The target is a DUF2764 domain-containing protein from Eubacteriales, and this sequence may be just one domain of it. The site is a mostly helical surface with neighbouring loops, and the binder is an antibody Fv.

Target: MAAYYLVAQLPSLDGLGERAPLPITEERFLQLCQSLLSKKAQRGLRWLTLAPPRRLESTGLALVDAWNAGERKLRLALGKVRAERMKKPFDAQDGDFPAEMLKAARTAADMENPMAAEHFLCSYRLAFLDTLRPMDPFSEDAVFYYGLKLKLMARMRQFDAQAGREAYQNIYDSILRKERLEVLS

Starting Fv: VH: EVKLVESGGGLVKPGGSLKLSCAASGFLFLVFKMSWVRQTPEKRLEWVVSISSYRSTNYLDSVKGRFTVSRDNARNILYLQMTSLRSEDTAMYFCARAALMKKGPYEGLGVWGAGTSVTVSS VL: DVLMTQTPLSLPVSLGDQASISCRSSQTLLYINGNNYLDWFLQKPGQSPKLLIYKASNRASGVPDRFSGSGSGTDFTLKISRVEAEDLGVYYCFQDLQYPYTFGGGTKLEIK

Backbone model:
């Protein structure tokens, strides 16, 4: 109810391909929230990050708390897998994690580069966030759900843009190195 | 071993309904985009629908409103509910999974099942 | 929609010949990450399609090195350096850059 006008202004993120342009920027999303979200709920926007708070404390927002709990556990699973590969102790057992989360952490660790691992983990994070989808699509929780989803989808596109810039720069640097060798010879 | 097994095909009259299933095993099903692809009797391949790990769906226009894709991540099953079937829906229906490579994730149709046949005829 | 045009429709060869199949898209398949979202599949008789080449030029696992893909943007080529009997079947190009995802019409590789 309190977020009805805001939700009506948000373009759908459903049906978008992973490589399709996003219909809204994070900046525009925040502008709409500042204009149409209650001042009390606006204070919750500071918690819309992909990194949970360092301390284990409630934000007062059920969706955000559930997201933070899941993300914190995933980071522990990733830390556990890294410790195993370094043959170092880690203060957690396999049974402390959902089986699928531990499989995801091990799959990510098997990837040859960090960009590939982050792309894979975004797919896991989106699947996890989907399990938190609010029953009421016009609730304040639905706005925070939308914000987190937008951040994850934007992050994937940022990785794609970064990969493209790196590929271009490597070509450019190779050309410059060849030109330098020709000048010196 | 990565495995996809389709079932639920058959003969149905125009206007009828069928529900296809694809049982998946040997991989972490919940993180993969899944697709249905059909092959017509003329051997043309046609992408029908995809569903992401977060249940975002995209349909071929000619099936939109008639076909519904869904996934059960707990049971590792992909479904295709088909209604208002037409003769042009006659095809072999394949379940397909996006590929995952150690050098980086890519999408596409990396793993295919053997297919299940759907015939729409009077 | 992205139209995918394959040529030739039928390619008769002798074993040991080089074969070349063309695929042209109506729009660029090059994405901002530097990849061309063009795949090649082989469907042998009685089988489902199998991925041969992904992202224009990368061989899928288990695909012999006599298969190579090249091209960028809208013009792509699949080459087989020495055709073997197991290579016979129908080859399809495919784009998954944008919905609806689309296949080419196929190229049947067959013995002369």
């Amino acid at each position: 109810m309190a977020a009805y006008y805001l939700v009506a202004q948000l373009p759908s993120l459903d049906g978008l391909g992973e490589r399709a342009p996003l219909p809204i920027t994070e900046e525009r999303f925040l502008q709409l929230c500042q204009s149409l979200l209650s001042k009390k709920a606006q204070r919750g926007l500071r918690w819309l990050t992909l990194a949970p708070p360092r301390r284990l404390e409630s934000t007062g927002l059920a969706l955000v708390d559930a997201w933070n709990a899941g993300e914190r556990k995933l980071r522990l699973a990733l830390g556990k897998v890294r410790a195993e590969r370094m043959k170092k102790p880690f203060d957690a057992q396999d049974g402390d994690f959902p089986a699928e989360m531990l499989k995801a952490a091990r799959t990510a660790a098997d990837m040859e580069n960090p960009m590939a691992a982050e792309h894979f983990l975004c797919s896991y994070r989106l699947a996890f966030l989907d399990t938190l989808r609010p029953m009421d699509p016009f609730s304040e929780d639905a706005v925070f759900y939308y914000g987190l989803k937008l951040k994850l989808m934007a992050r994937m596109r940022q990785f794609d843009a970064q990969a493209g810039r790196e590929a271009y720069q490597n070509i450019y640097d190779s050309i410059l190195r060849k030109e330098r060798l020709e000048v010196l010879s | 071993e990565v495995k996809l097994v389709e079932s639920g095909g058959g003969l149905v009259k125009p206007g009828g309904s069928l529900k296809l299933s694809c049982a998946a095993s040997g991989f972490l099903f919940l993180v993969f985009k899944m697709s249905w692809v059909r092959q017509t009797p003329e051997k043309r391949l046609e992408w029908v629908v995809s569903i992401s790990s977060y249940r975002s769906t995209n349909y071929l226009d000619s099936v939109k409103g008639r076909f519904t894709v869904s996934r059960d991540n707990a049971r590792n099953i992909l479904y295709l509910q088909m209604t208002s079937l037409r003769s042009e829906d006659t095809a072999m229906y394949f379940c397909a999974r996006a590929a995952l490579m150690k050098k980086g994730p890519y999408e596409g149709l990396g793993v295919w099942g053997a297919g299940t046949s759907v015939t729409v005829s009077s | 929609d992205v139209l995918m045009t394959q040529t030739p429709l039928s390619l008769p060869v002798s074993l040991g010949d080089q074969a070349s199949i063309s695929c042209r898209s109506s729009q660029t398949l090059l994405y901002i990450n530097g990849n061309n979202y063009l795949d090649w599949f082989l469907q042998k008789p009685g089988q489902s399609p199998k991925l041969l080449i992904y992202k224009a030029s990368n061989r899928a696992s288990g695909v012999p090195d006599r298969f190579s893909g090249s091209g960028s943007g809208t013009d792509f080529t699949l080459k087989i350096s020495r055709v073997e009997a197991e290579d016979l079947g129908v080859y399809y190009c495919f784009q998954d850059l944008q919905y609806p995802y689309t296949f080419g019409g196929g190229t049947k590789l067959e013995i002369k």

Numbering is sequential along each chain. Antibody residues carry VH or VL, and residues without a chain label are the target's. All structures and binding changes here come from computation, and none has been measured.

At the start, VH CDR1 lies against E100, K103, A104, F120 and Y124, while VH CDR2 reaches G15 and the stretch from S123 to D130. VH CDR3 runs along M111 to H119, and the VL loops meet R19 and D160.

## Trial 1: VH K102L, VL Y31R

Honestly, the VH K102L plus VL Y31R mutant looks like a big step backward in predicted binding. In the baseline, VH K102 rests against E112 and shares a backbone hydrogen bond with it, while VL Y31 contacts R19 and D160. The variant cannot be placed reliably, so its contacts are unknown. Losing a positive charge near E112 and adding one near R19 could both hurt.

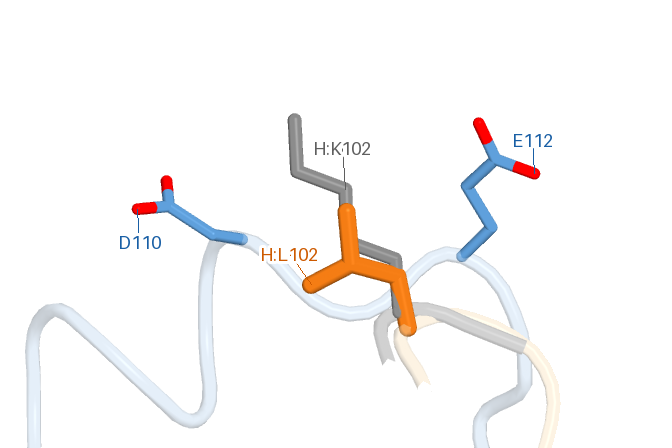
VH K102L near D110 and E112, with the old side chain gray, the new one orange and target residues blue. Throughout, dashed lines are the polar contacts of just the one model drawn; the description keeps to bonds found in a majority of the models.

## Trial 2: VH G104P, VL I32T

In silico, VH G104P with VL I32T should lower affinity. VH G104 only grazes A116, but VL I32 sits against D160 and A161, and neither replacement holds a contact. The backbone bond from VH K102 to E112 also goes. Proline may distort CDR3, and threonine offers less nonpolar surface, but their effects can't be separated.

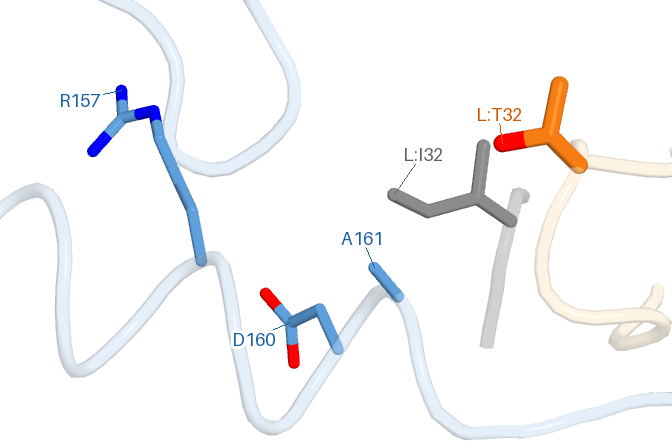
VL I32T beside R157, D160 and A161.

## Trial 3: VH A98G, VH P105L

With VH A98G and VH P105L, predicted binding goes up. VH 98 has no lasting target contact either way. VH P105 lies on A116 and H119, whereas the leucine reaches F120, a natural partner for a greasy side chain. VH L100 also picks up T107. The new packing is a plausible cause, though glycine could help the loop settle. Both substitutions join the baseline.

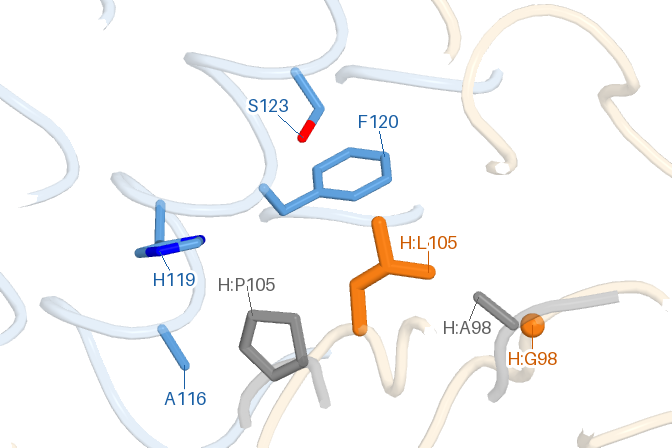
VH P105L and VH A98G, with A116, H119, F120 and S123.

## Trial 4: VH E107D, VL D96N

Flag on VH E107D plus VL D96N: predicted affinity gain. The shorter acid at VH 107 stays near the like-charged E18 but adds a salt bridge to R19. VL D96, by now showing only a backbone hydrogen bond to R19, keeps that bond as asparagine. VH V31 and VH S53 also gain hydrogen bonds to S123. Better charge placement around R19 may explain the result, and both substitutions are carried forward.

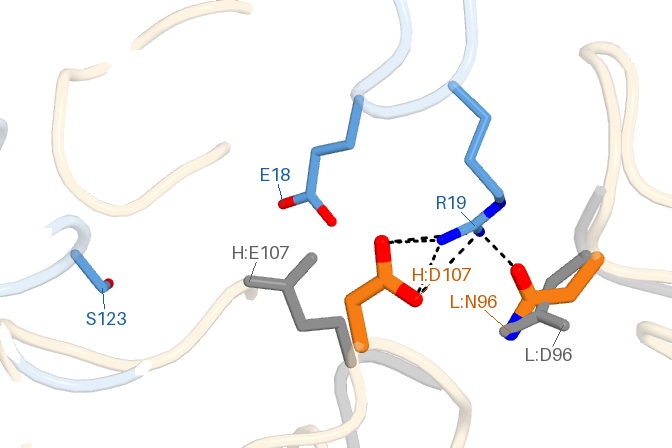
VH E107D and VL D96N, with E18, R19 and S123.

## Trial 5: VL Y31G, VL G34R

The VL Y31G plus VL G34R mutant looks like a major setback in the model. Glycine gives up the ring that lies against R19 and D160, and arginine finds no partner where VL G34 brushed G164. VL I32 loses D160 too, suggesting that this loop's hold has loosened.

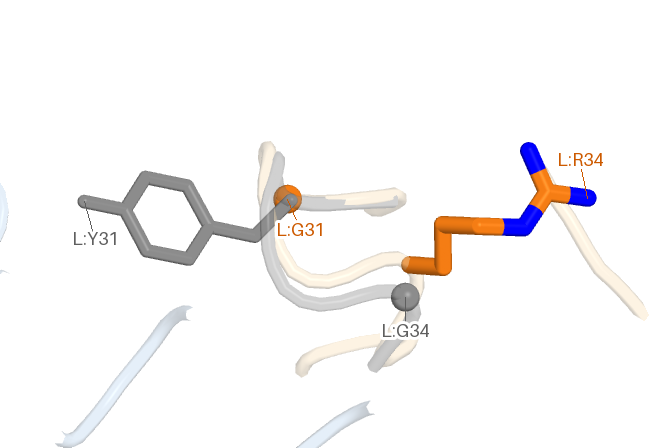
VL Y31G and VL G34R, with the old binder laid onto the new pose and no target residue close enough to draw.

## Trial 6: VH K102G

VH K102G should, by the calculation, reduce affinity. The backbone bond to E112 survives, but VH L100 shifts from T107 to M111, and VL I32 comes off D160 and A161. That bond alone is evidently not enough. Lysine may contribute through its charge or by keeping the loop less floppy.

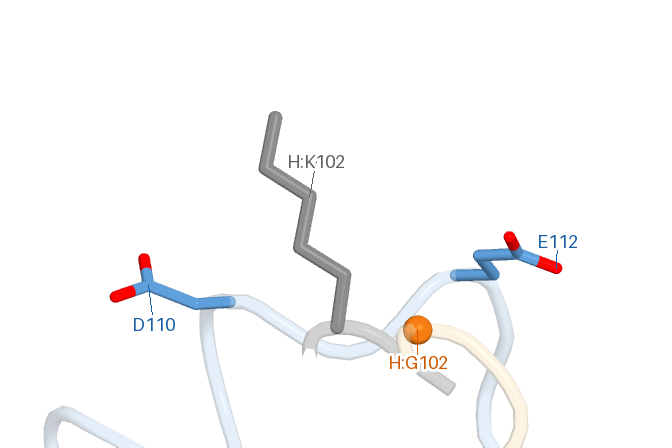
VH K102G near D110 and E112.

## Trial 7: VH L28E

What happens with VH L28E is that modelled binding goes down. Leucine spans E100, K103 and A104. Glutamate keeps K103 and hydrogen bonds to T107, but gives up the rest. Charged side chains have nonpolar stems, and leucine probably fits against them better than an acid placed near E100.

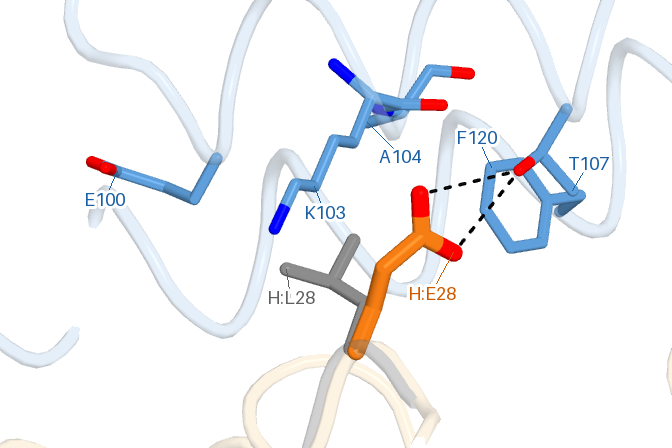
VH L28E among E100, K103, A104, T107 and F120.

## Trial 8: VH L30F, VH L100N

Flag on VH L30F with VH L100N: computed affinity loss. Phenylalanine retains the contacts of VH L30 with E100 and Y124, and adds A127. Asparagine abandons those of VH L100 with T107 and F120, only skimming M111. I suspect the lost hydrophobic packing, but neither substitution is tested alone.

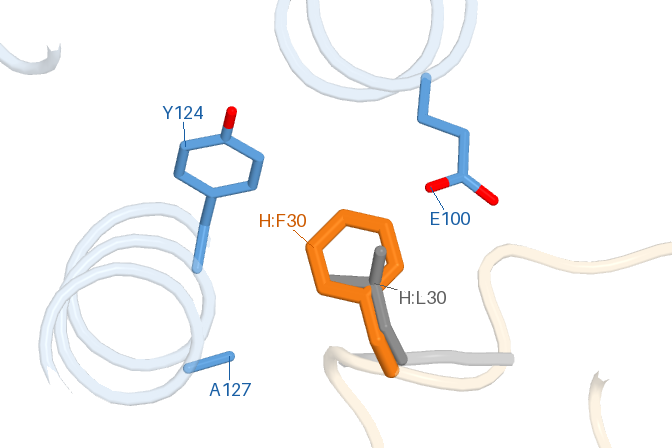
VH L30F with E100, Y124 and A127.

## Trial 9: VH L100F

Honestly, the VH L100F mutant looks like a step backward for predicted affinity. The ring keeps T107 and F120 and adds M111, yet VH S53 loses its hydrogen bond to the S123 backbone. Extra bulk may nudge the Fv out of position. Together with the asparagine result, this suggests a preference for leucine's size as well as its greasiness.

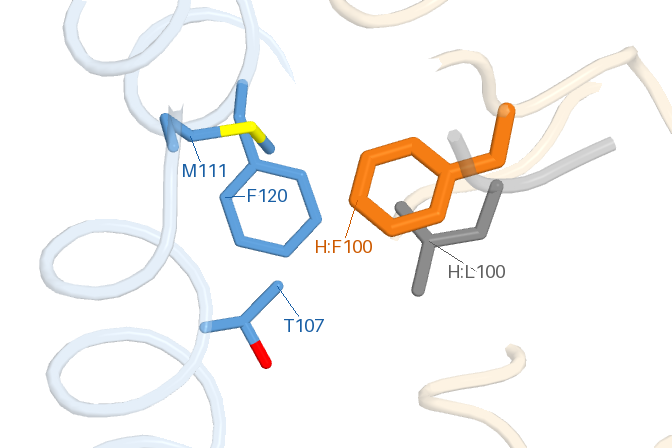
VH L100F against T107, M111 and F120.

## Trial 10: VH S53T, VH Y54E

In silico, VH S53T with VH Y54E should cut affinity sharply. Threonine keeps the bond to the S123 backbone and touches A127, but drops serine's other bond to S123. Glutamate still reaches L126, D130 and K149, and adds a backbone bond to R133. However, it puts an acid beside D130 in place of a broad aromatic ring, which is probably costly.

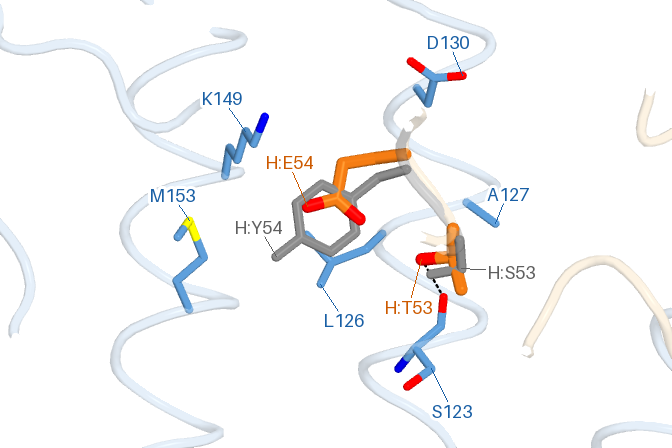
VH Y54E and VH S53T, with S123, L126, A127, D130, K149 and M153.

## Trial 11: VH L28I, VH Y54N

Predicted binding with VH L28I and VH Y54N goes far down. Isoleucine holds only K103, losing E100 and A104, while asparagine holds only L126, losing D130 and K149. Hydrogen bonds to S123 weaken the picture further by dropping out at VH V31 and VH S53. Shape seems to matter at VH 28 and reach at VH 54, though the blame can't be divided.

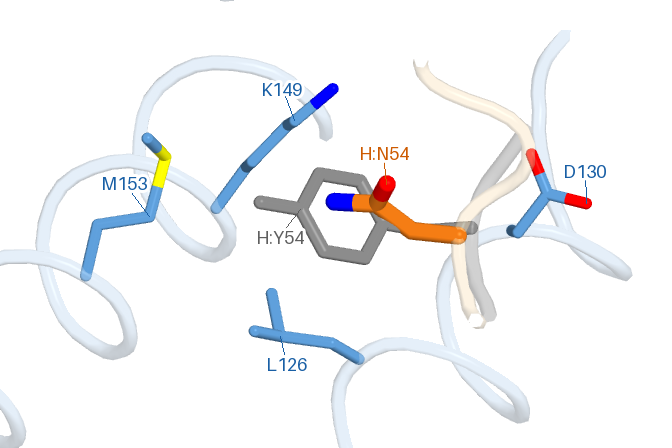
VH Y54N near L126, D130, K149 and M153.

## Trial 12: VH L28N, VL N33H

Flag on VH L28N plus VL N33H: large predicted affinity loss. The pair replaces the leucine lying across E100, K103 and A104 and the asparagine that hydrogen bonds to D160. No trustworthy pose emerges, so contacts cannot say which matters more.

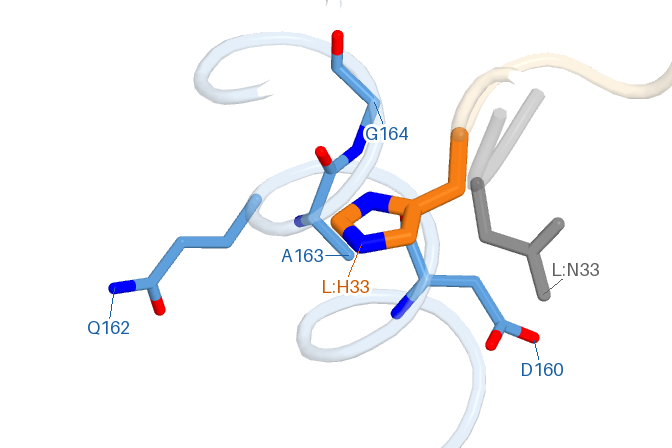
VL N33H near D160, Q162, A163 and G164, with the variant laid onto the earlier design's pose.

## Trial 13: VL Y31Q

The VL Y31Q mutant comes out of the model as a step backward. Glutamine fails to maintain the tyrosine's contacts with R19 and D160, and neighbouring VL I32 loses D160 and A161. This single substitution isolates the tyrosine's value, which likely comes from a flat ring that supports the loop against the target.

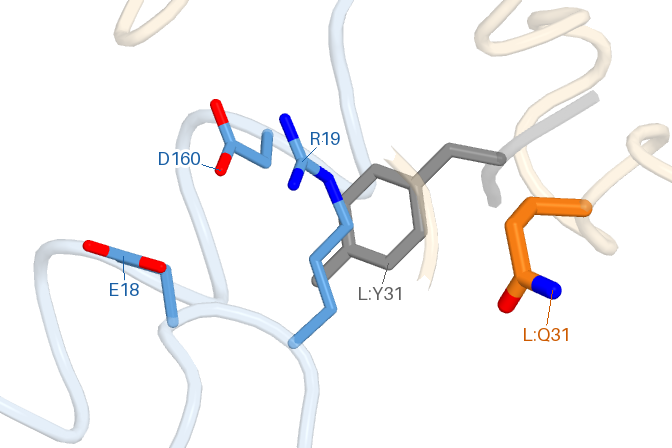
VL Y31Q with E18, R19 and D160.

## Trial 14: VH L28S, VL Y31F

VH L28S with VL Y31F is expected to lower affinity. Serine keeps K103 and hydrogen bonds to E100, but cannot reach A104. Phenylalanine preserves the contacts with R19 and D160, although VL L97 slips off R19. The loss fits the other VH 28 variants and leaves open whether the tyrosine hydroxyl matters.

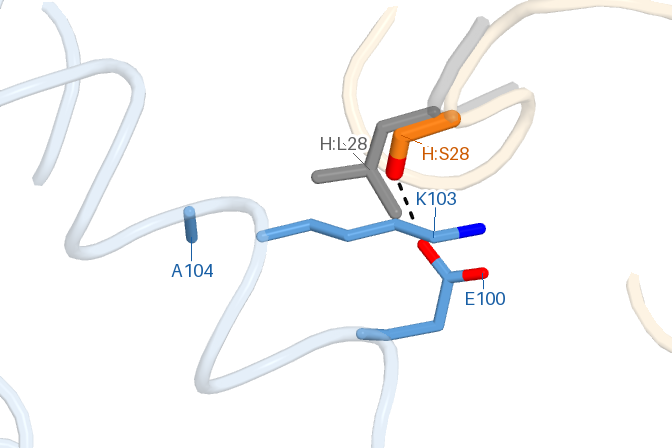
VH L28S beside E100, K103 and A104.

## Trial 15: VH V31L

What happens with VH V31L is that computed binding drops steeply. Leucine still contacts F120 and Y124, but the hydrogen bonds to S123 from both VH 31 and VH S53 disappear, and VH L28 leaves A104. The longer side chain probably props the interface open.

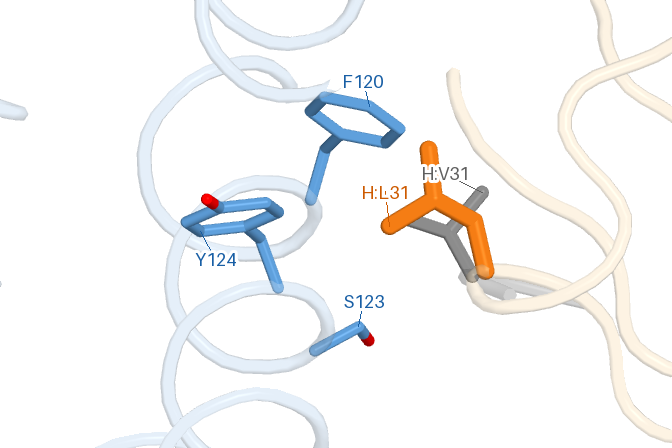
VH V31L against F120, S123 and Y124.

## Trial 16: VH M101D

Flag on VH M101D: predicted affinity gain. Methionine and aspartate each only graze M111, while next door VH K102 regains its packing against E112. Aspartate may favor a useful loop shape, but the contacts explain little here. The substitution enters the baseline.

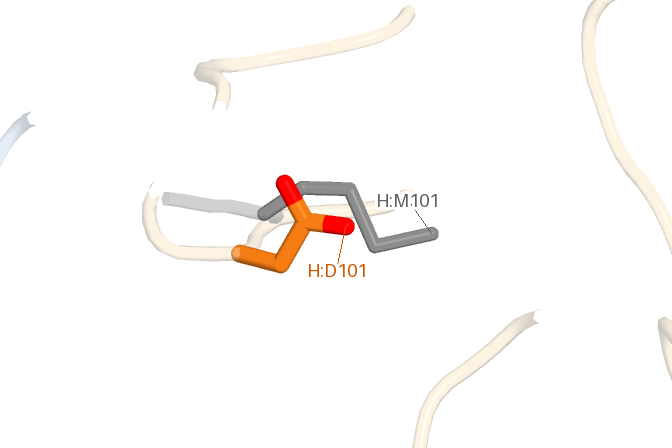
VH M101D, with no target residue close enough to draw.

## Trial 17: VH S56T, VL Y37F

Honestly, the VH S56T plus VL Y37F mutant looks like a step backward in the prediction. Threonine trades serine's hydrogen bond to the G15 backbone for packing against D14 and G15. Phenylalanine stays on R19 but lacks the hydroxyl. New hydrogen bonds from VL Y31 to D160 and VL Y101 to R19 apparently don't compensate.

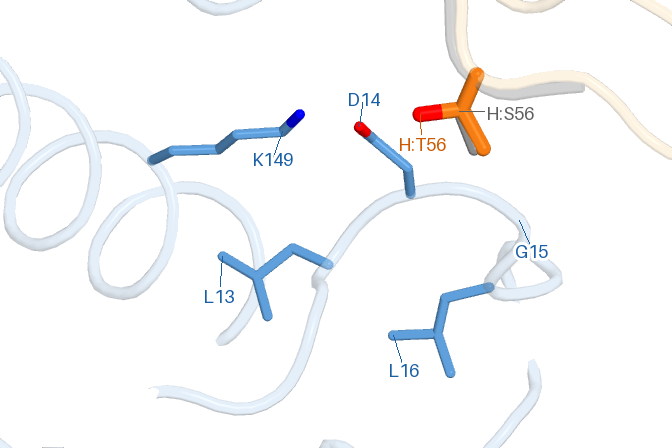
VH S56T near L13, D14, G15, L16 and K149.

## What the target wants

The best design comes from trial 16 and carries VH A98G, M101D, P105L and E107D, plus VL D96N. Its modelled interface is confident, and its predicted binding is far better than the starting Fv's.

Final Fv: VH: EVKLVESGGGLVKPGGSLKLSCAASGFLFLVFKMSWVRQTPEKRLEWVVSISSYRSTNYLDSVKGRFTVSRDNARNILYLQMTSLRSEDTAMYFCARGALDKKGLYDGLGVWGAGTSVTVSS VL: DVLMTQTPLSLPVSLGDQASISCRSSQTLLYINGNNYLDWFLQKPGQSPKLLIYKASNRASGVPDRFSGSGSGTDFTLKISRVEAEDLGVYYCFQNLQYPYTFGGGTKLEIK

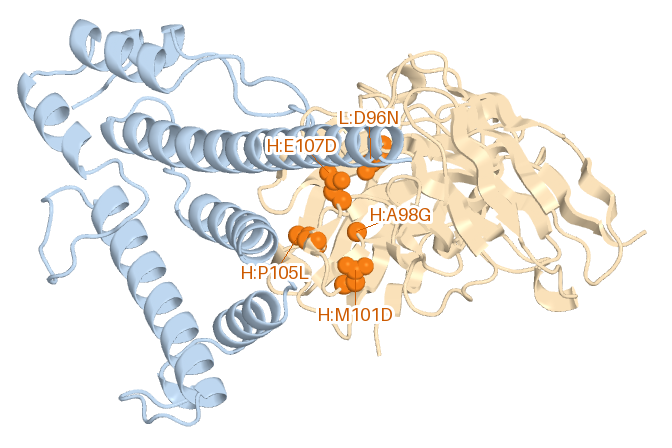
The final complex, with the target pale blue, the binder pale orange and side chains changed from the start as orange spheres.

The predictions favor closely fitted aliphatic side chains on the helical face: VH L28 across E100, K103 and A104, and VH V31, L100 and L105 around F120. Beside them, they favor small VH S53 bonding to S123 and aromatic VH Y54 over L126, D130 and K149, with VH R55 pairing with D130.

At the loops, the preferred design has a short acid at VH 107 for R19, lysine at VH 102 for E112, aspartate beside it at VH 101, and serine at VH 56 for the G15 backbone. An aromatic ring at VL 31 spans R19 and D160, backed by VL I32 and VL N33 on D160. Several of these preferences rest on paired substitutions and remain tentative.

The predictions argue against polar replacements at VH 28, VH 54 or VL 31, extra bulk at VH 31 or VH 100, and added contacts that cost the hydrogen bonds to S123.